Sixteen-character stretches aside, here is how a nanobody meets a dehydratase

A phenylalanine sits on one of the target's strands, next to a tryptophan, in a site otherwise rich in charged and polar residues. The target is a putative pterin-4-alpha-carbinolamine dehydratase from Sphingomonadaceae, and the binder is a nanobody of 113 residues. All structures and outcomes here are computed, and none has been checked by experiment.

Target sequence: MVAQLNDAERKAVLARLSDWQYDADRDAISRSFKFSDFTEAFAFMTRVALHAEKADHHPEWFNVYNRVDIVLTTHDAGENGGLSQRDIDLAQIIERCA

Starting nanobody: QVQLQESGGGLVQPGGSLRLSCAASGTVFSPFVLGWYRQAPGKERELVASIYLDGSTKYAESVEGRFTISRDNVKNTLYLQMNSLKPEDTAMYYCRDYVLNSWGQGTQVTVSS

Predicted starting complex, target first:
């Protein structure tokens, strides 16, 4: 059970994560990453997966060839799920992995 | 690179119908959320409809009951069926892949007598 970000926290975080797109309907952030080939995309996903498992927080993601699409949101934040600090922490890790 | 291309716009009389299509080339649409937006002259671009991975949809109040968003994953194509068109629906219509932050060039819809 985690806290959903309030409006002020969300605004501040989104300013810091300016390359991520915000979906107000799901209260989620997303970003698409493109690599030189499948091997690089898969290596990125593997690095992210190890961090995600250690943090016990996992992305929704999709891979086609050299592209990885990532969506972050927390199912047990707020009434219907929403953006939490766990998503923000993982987003920052993902940026370092890219 | 992803390129989105809208088609199906045109001139139609009030009460008429049009079906817009948006094809993606270079790669596939992201599965998570796709949408249609429109922009009339002198107005801000506004969301018309969204479709999500689970098939759920959301519509602007001004078009609900008249417009239907759908997708065909096999054809990698997004659709907007527009019925009972009104002059206020006149706008340039754009498709968007939210996760890719990609937009098409737009297709003009003009509703006039």
């Amino acid at each position: 059970m985690v806290a959903q970000l309030n409006d002020a926290e969300r605004k501040a975080v989104l300013a810091r994560l300016s390359d991520w797109q915000y979906d107000a309907d799901r209260d989620a952030i997303s970003r698409s990453f493109k690599f030189s080939d499948f091997t690089e995309a898969f290596a990125f996903m593997t690095r992210v997966a190890l961090h995600a498992e250690k943090a016990d927080h996992h992305p929704e993601w999709f891979n086609v060839y050299n592209r990885v699409d990532i969506v972050l949101t927390t199912h047990d934040a707020g009434e219907n799920g929403g953006l939490s600090q766990r998503d923000i922490d993982l987003a920052q890790i993902i940026e370092r992995c890219a | 690179q992803v390129q989105l291309q809208e088609s199906g716009g045109g001139l139609v009389q009030p009460g008429g119908s049009l079906r817009l299509s948006c094809a993606a080339s270079g790669t596939v649409f992201s599965p998570f959320v796709l949408g249609w937006y429109r922009q009339a002259p002198g107005k801000e671009r506004e969301l018309v409809a969204s479709i999500y991975l689970d098939g759920s949809t959301k519509y602007a109040e001004s078009v609900e009951g008249r417009f239907t968003i759908s997708r065909d994953n096999v054809k990698n194509t997004l659709y907007l069926q527009m019925n009972s068109l009104k002059p206020e629906d006149t706008a340039m219509y754009y498709c968007r892949d939210y996760v890719l932050n990609s937009w098409g060039q737009g297709t003009q819809v003009t509703v006039s007598s």

Residues are numbered sequentially along each chain, not by an antibody scheme. The phenylalanine is the target's Phe62, and the nanobody's first binding loop, CDR1, lies against it. CDR2 meets a target loop carrying Asp25 and Arg26, while CDR3 reaches the target's Gln21, Ser30, Arg67 and Asp69. Each round makes one mutation in the running best, initially the starting nanobody, and is judged against it.

Round 1 asks, what does Val99Phe do? The binder's Val99, in CDR3, rests against the target's Ser30 and Asp69.

Result: The mutation is predicted to destabilize the complex strongly. The ring spreads over the target's Ser30, Arg31, Ser32, Asp69, Ile70 and Val71, but the binder's Leu100 loses Arg67 and its Asn101 loses Gln21. The extra bulk probably pushes the rest of the loop away.

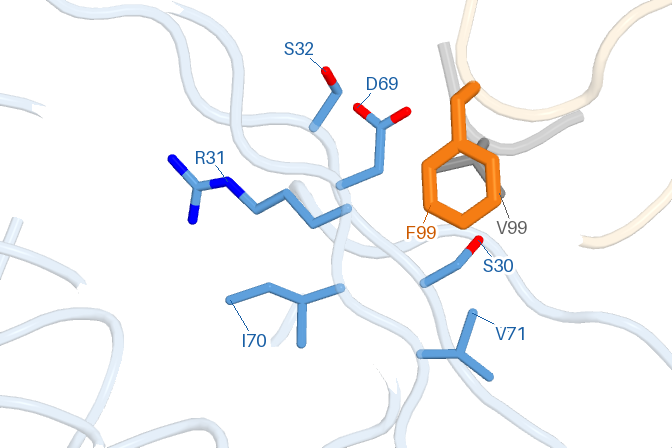
Val99Phe near target residues Ser30 to Ser32 and Asp69 to Val71, with the old side chain gray, the new one orange and the target's residues blue. In every panel, a dashed line is a polar contact in that particular model; a bond that most other predictions lack is treated as absent in the text.

How does Val99Thr fare in round 2? It keeps the branched shape of the valine that touches Ser30 and Asp69, but swaps a methyl for a hydroxyl.

Result: This is predicted to destabilize the complex. Threonine keeps both contacts, touches the target's Arg31 and forms a backbone-to-backbone hydrogen bond with Ser32. Those gains may not repay the cost of taking a hydroxyl out of water.

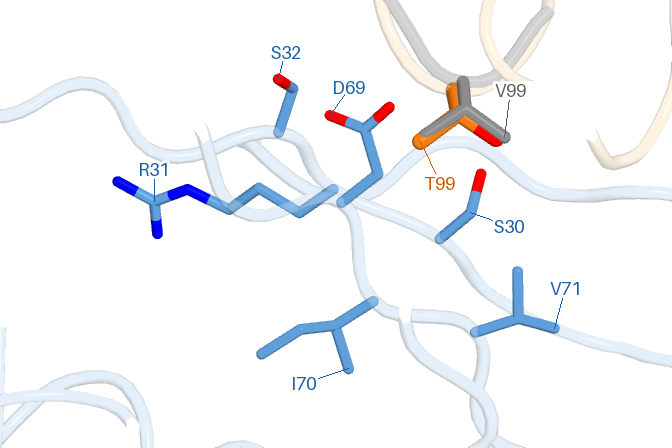
Val99Thr with the target's Ser30, Ser32 and Asp69.

Round 3 turns to CDR1, where the binder's own Ser30 hydrogen-bonds to the target's Asp69. What happens with Ser30Ile?

Result: A large destabilization is predicted, and the variant has no reliable placement on the target. Isoleucine cannot donate the side-chain hydrogen bond, and it would probably crowd the carboxylate with hydrocarbon.

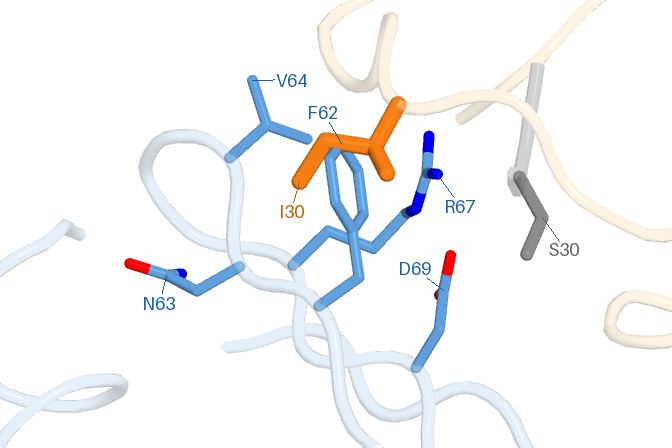
Ser30Ile laid onto the earlier design's pose, near the target's Phe62, Arg67 and Asp69.

What about Tyr52Phe in round 4? This CDR2 tyrosine hydrogen-bonds to the target's Asp25 and leans on Arg26.

Result: Removing the hydroxyl is predicted to destabilize the complex. Phenylalanine touches Asp25, but the hydrogen bond and the Arg26 contact are gone. This charged loop seems to favor a ring with a polar tip.

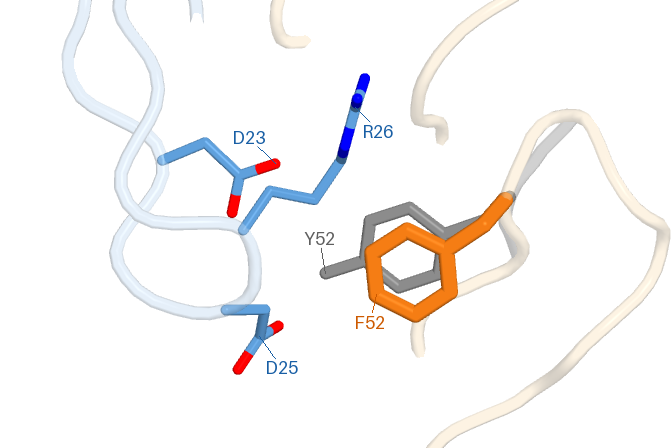
Tyr52Phe beside the target's Asp23, Asp25 and Arg26.

In round 5, how does the complex respond to Pro31Ile? The binder's Pro31, in CDR1, sits against the target's Phe62.

Result: The complex is predicted to be much less stable, and no dependable binding position emerges. Isoleucine is also nonpolar, so the likely loss is proline's compact ring and the restraint it puts on the backbone.

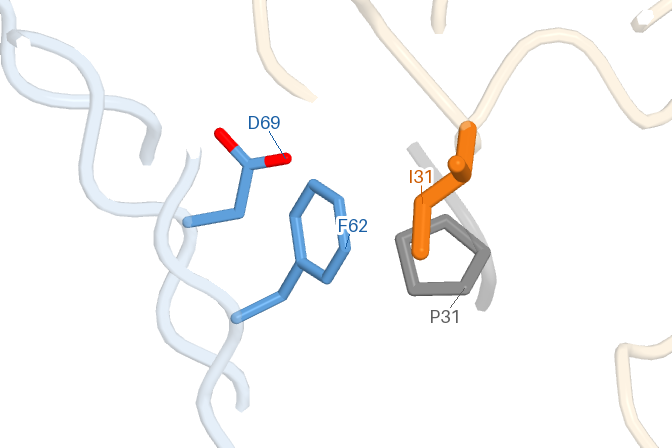
Pro31Ile laid onto the earlier design's pose, with the target's Phe62 and Asp69.

Round 6 tries Val28Tyr, also in CDR1. The valine touches the target's Phe62 and makes a backbone hydrogen bond to Arg67. What does a ring do here?

Result: It is predicted to destabilize the complex. The backbone bond survives, but tyrosine lies on the target's Val64 instead of Phe62. It may be too large for the spot that valine fills.

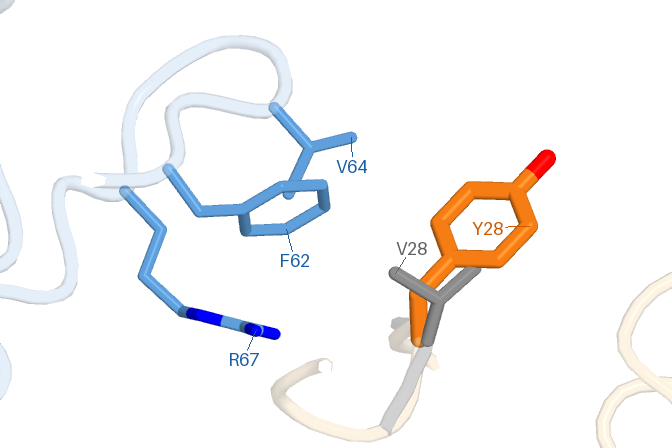
Val28Tyr among the target's Phe62, Val64 and Arg67.

What does Phe32His bring in round 7? The binder's Phe32, in CDR1, nestles among the target's Glu60, Trp61, Phe62, Asp69 and Val71.

Result: Histidine is predicted to destabilize the complex sharply. It keeps only Trp61 and Val71. Although aromatic, it is smaller and more polar, which probably makes it a poor cover for this partly hydrophobic patch.

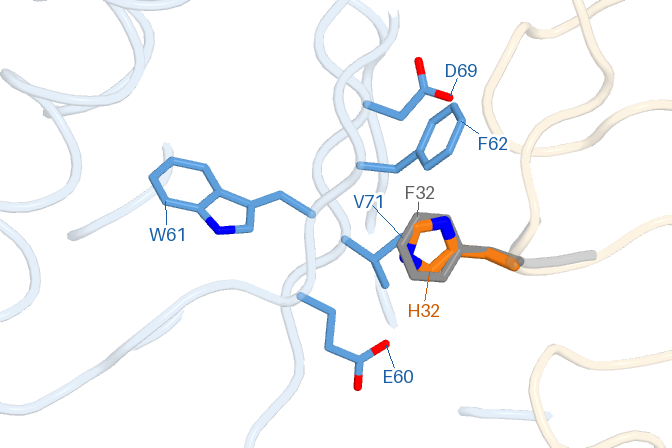
Phe32His with the target's Glu60, Trp61, Phe62, Asp69 and Val71.

Round 8 returns to the CDR3 valine lying on the target's Ser30 and Asp69. How does Val99Gln compare?

Result: The prediction is a large loss of stability, with no trustworthy pose to inspect. A long, flexible, polar side chain plausibly fits badly where a compact nonpolar one sat.

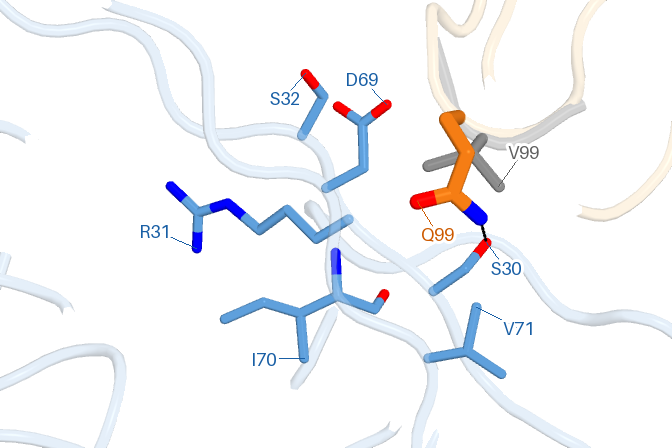
Val99Gln near the target's Ser30, Ser32 and Asp69.

What follows from Phe32Asn in round 9? A short amide replaces the ring that spans the target's Glu60 to Phe62, Asp69 and Val71.

Result: This is predicted to destabilize the complex greatly, leaving the nanobody's position uncertain. Asparagine likely offers too little nonpolar surface to cover the patch.

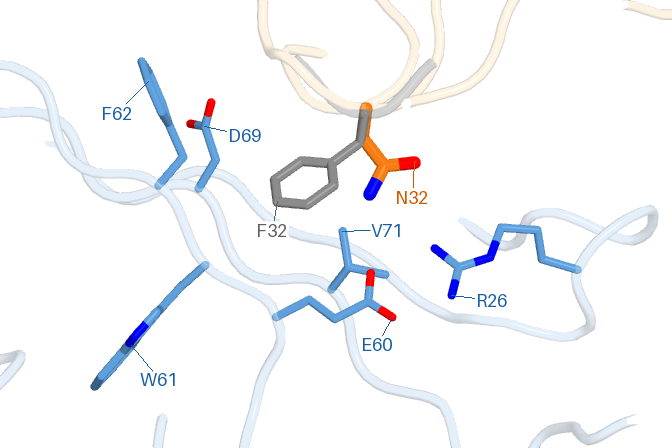
Phe32Asn with the target's Glu60, Trp61, Phe62 and Val71.

And Phe32Met in round 10? The same ring, set against the target's Trp61, Phe62 and their neighbors, becomes a flexible nonpolar chain.

Result: Methionine is predicted to destabilize the complex, though less than histidine or asparagine. It holds Glu60, Trp61 and Val71 but loses Phe62 and Asp69, while the binder's Val99 picks up the target's Ser32. Hydrophobic bulk appears to do part of the job, with a broad, flat ring needed for the rest.

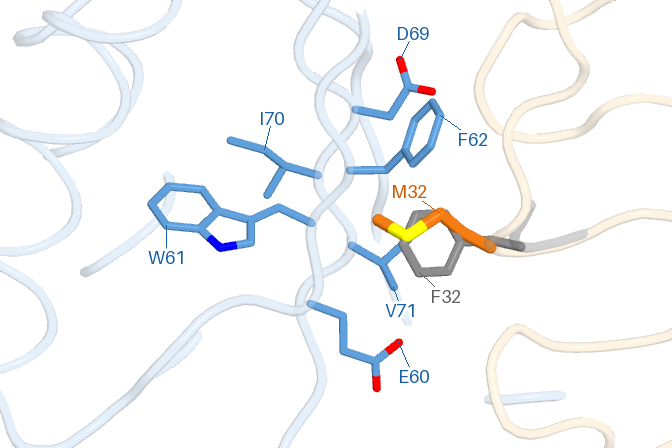
Phe32Met among the target's Glu60, Trp61, Phe62, Asp69 and Val71.

Round 11 puts a small hydroxyl side chain in place of that ring on the Trp61 and Phe62 patch. What is the effect of Phe32Ser?

Result: A severe destabilization is predicted, with no convincing pose. Serine presumably leaves most of the ring's space empty.

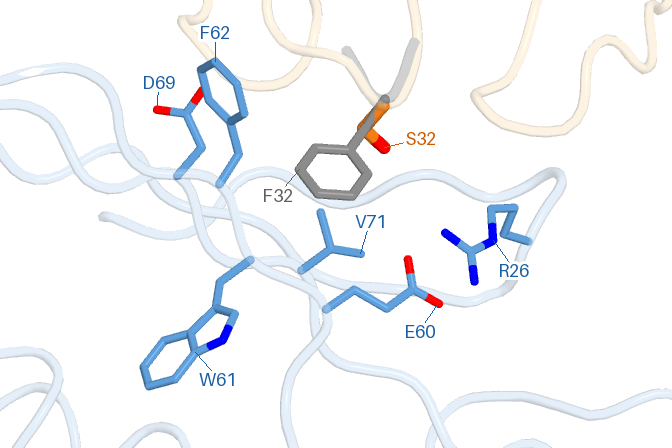
Phe32Ser near the target's Trp61, Phe62 and Val71.

How does Leu100Gln fare in round 12? The binder's Leu100, in CDR3, lies along the target's Arg67.

Result: The mutation is predicted to stabilize the complex, and it joins the running best. Glutamine keeps Arg67 and also reaches the target's Ser32. No new hydrogen bond appears, but an amide may suit these polar surroundings better than leucine does.

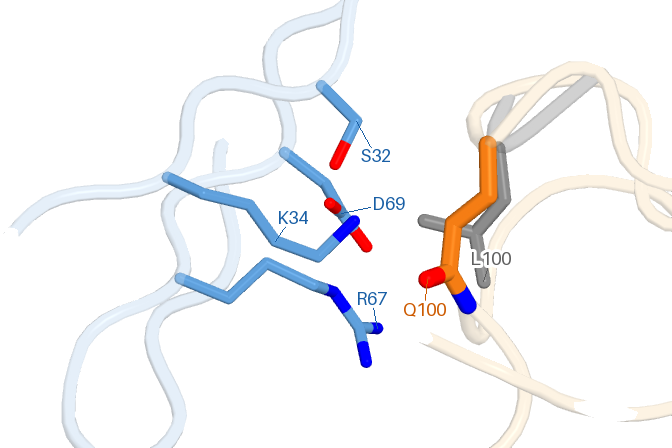
Leu100Gln with the target's Ser32, Lys34, Arg67 and Asp69.

Round 13 asks, what does Lys58Arg change? This CDR2 lysine forms a salt bridge with the target's Asp25 in the starting design, but only grazes it in the running best.

Result: Predicted stability is essentially unchanged, so lysine stays. Arginine lies against Asp25 and forms a salt bridge with it. The pair may gain little because water competes for both charges.

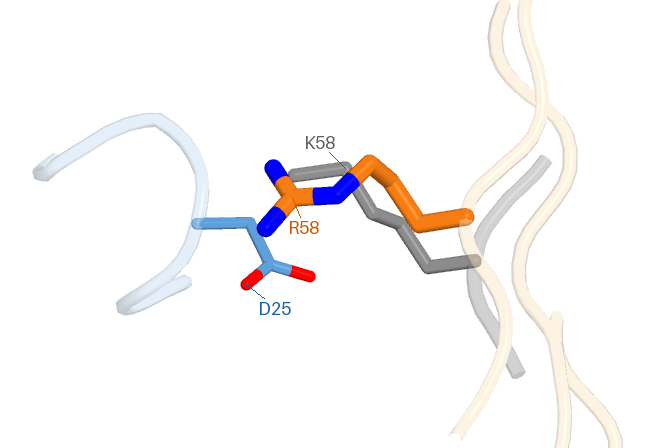
Lys58Arg beside the target's Asp25.

What comes of Pro31Leu in round 14? The binder's proline rests on the target's Phe62, and leucine branches farther from the backbone than isoleucine.

Result: Leucine is predicted to destabilize the complex heavily, and the pose is unresolved. With both replacements faring alike, proline's shape and rigidity probably matter more than hydrophobicity alone.

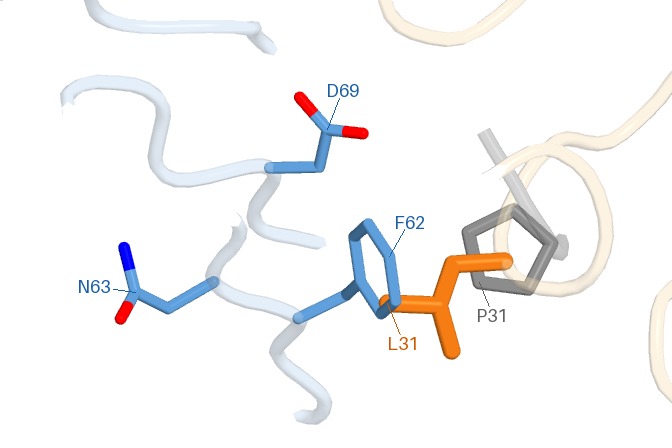
Pro31Leu laid onto the earlier design's pose, near the target's Phe62, Asn63 and Asp69.

In round 15, what does Tyr98Met do? The binder's Tyr98, in CDR3, makes only glancing contact with the target's Gln21.

Result: Methionine is predicted to stabilize the complex and is carried forward alongside Gln100. It settles against the target's Asp23. A slimmer, flexible side chain may let the loop seat better, though this contact alone does not clearly explain the gain.

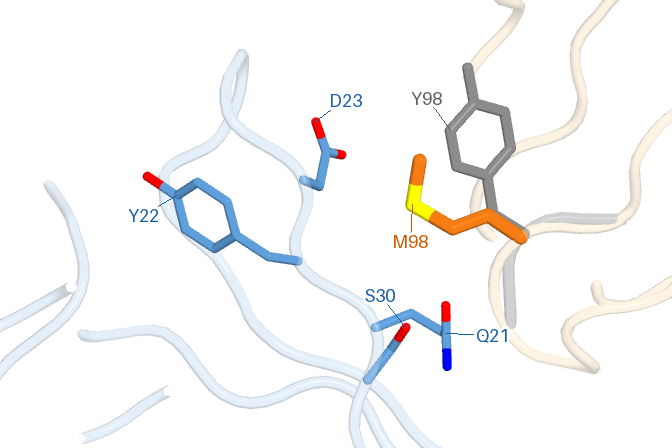
Tyr98Met with the target's Gln21, Tyr22, Asp23 and Ser30.

How does Val99Gln behave in round 16, now flanked by Met98 and Gln100? Here the valine touches the target's Ser30 and Asp69 and shares a backbone hydrogen bond with Ser32.

Result: Once more it is predicted to destabilize the complex strongly. Glutamine touches Asp69 and makes backbone-involving hydrogen bonds with the target's Gln21, Arg31, Ser32 and Ile70. Elsewhere, however, the binder's Tyr52 loses its hydrogen bond and packing with Asp23, and its Arg96 loses a hydrogen bond to Gln21. As with phenylalanine, fitting a larger side chain seems to disturb other contacts.

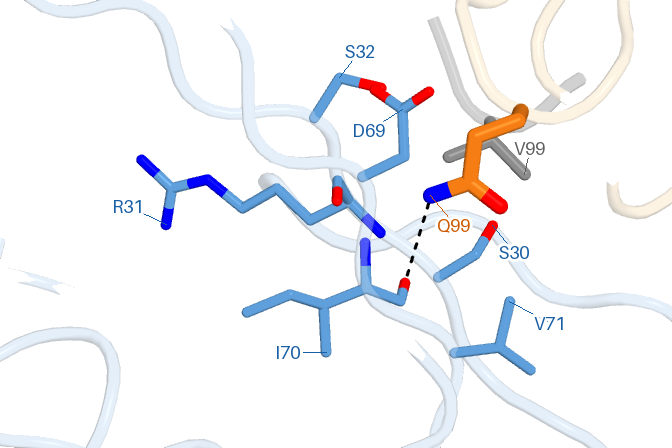
Val99Gln near the target's Ser30, Arg31, Ser32, Asp69 and Ile70.

The best design overall carries Tyr98Met and Leu100Gln. It is predicted to form a much more stable complex than the starting nanobody, and its interface is modelled with confidence.

Final nanobody: QVQLQESGGGLVQPGGSLRLSCAASGTVFSPFVLGWYRQAPGKERELVASIYLDGSTKYAESVEGRFTISRDNVKNTLYLQMNSLKPEDTAMYYCRDMVQNSWGQGTQVTVSS

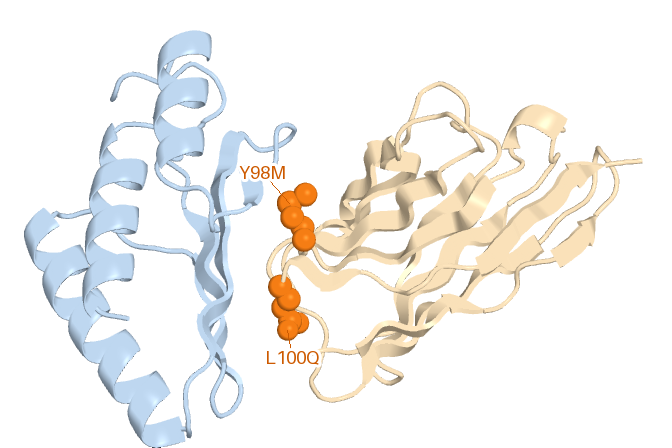
The whole final complex, with the target pale blue, the binder pale orange and the side chains that differ from the start as orange spheres.

So what does this target want from a binder? Around its Trp61, Phe62 and Val71, the predictions favor a close nonpolar fit from CDR1, with phenylalanine at 32, proline at 31 and a compact valine at 28. Polar anchors accompany them, as the binder's Ser30 bonds to the target's Asp69 and its Thr27, which was never varied, bonds to Arg67. In CDR2 they favor tyrosine at 52, whose hydroxyl can reach a target aspartate (Asp23 in the final design), while lysine and arginine serve about equally at 58. In CDR3 they favor a small nonpolar valine at 99, between a flexible methionine on the target's Asp23 and a polar glutamine on its Arg67.

The predictions argue against smaller or polar residues at binder position 32, replacing the proline at 31, hydrophobic bulk at 30, a large ring at 28, and extra size or polarity at 99. They also caution against chasing contacts for their own sake, since a side chain that touches more of this target can cost its neighbors their hold.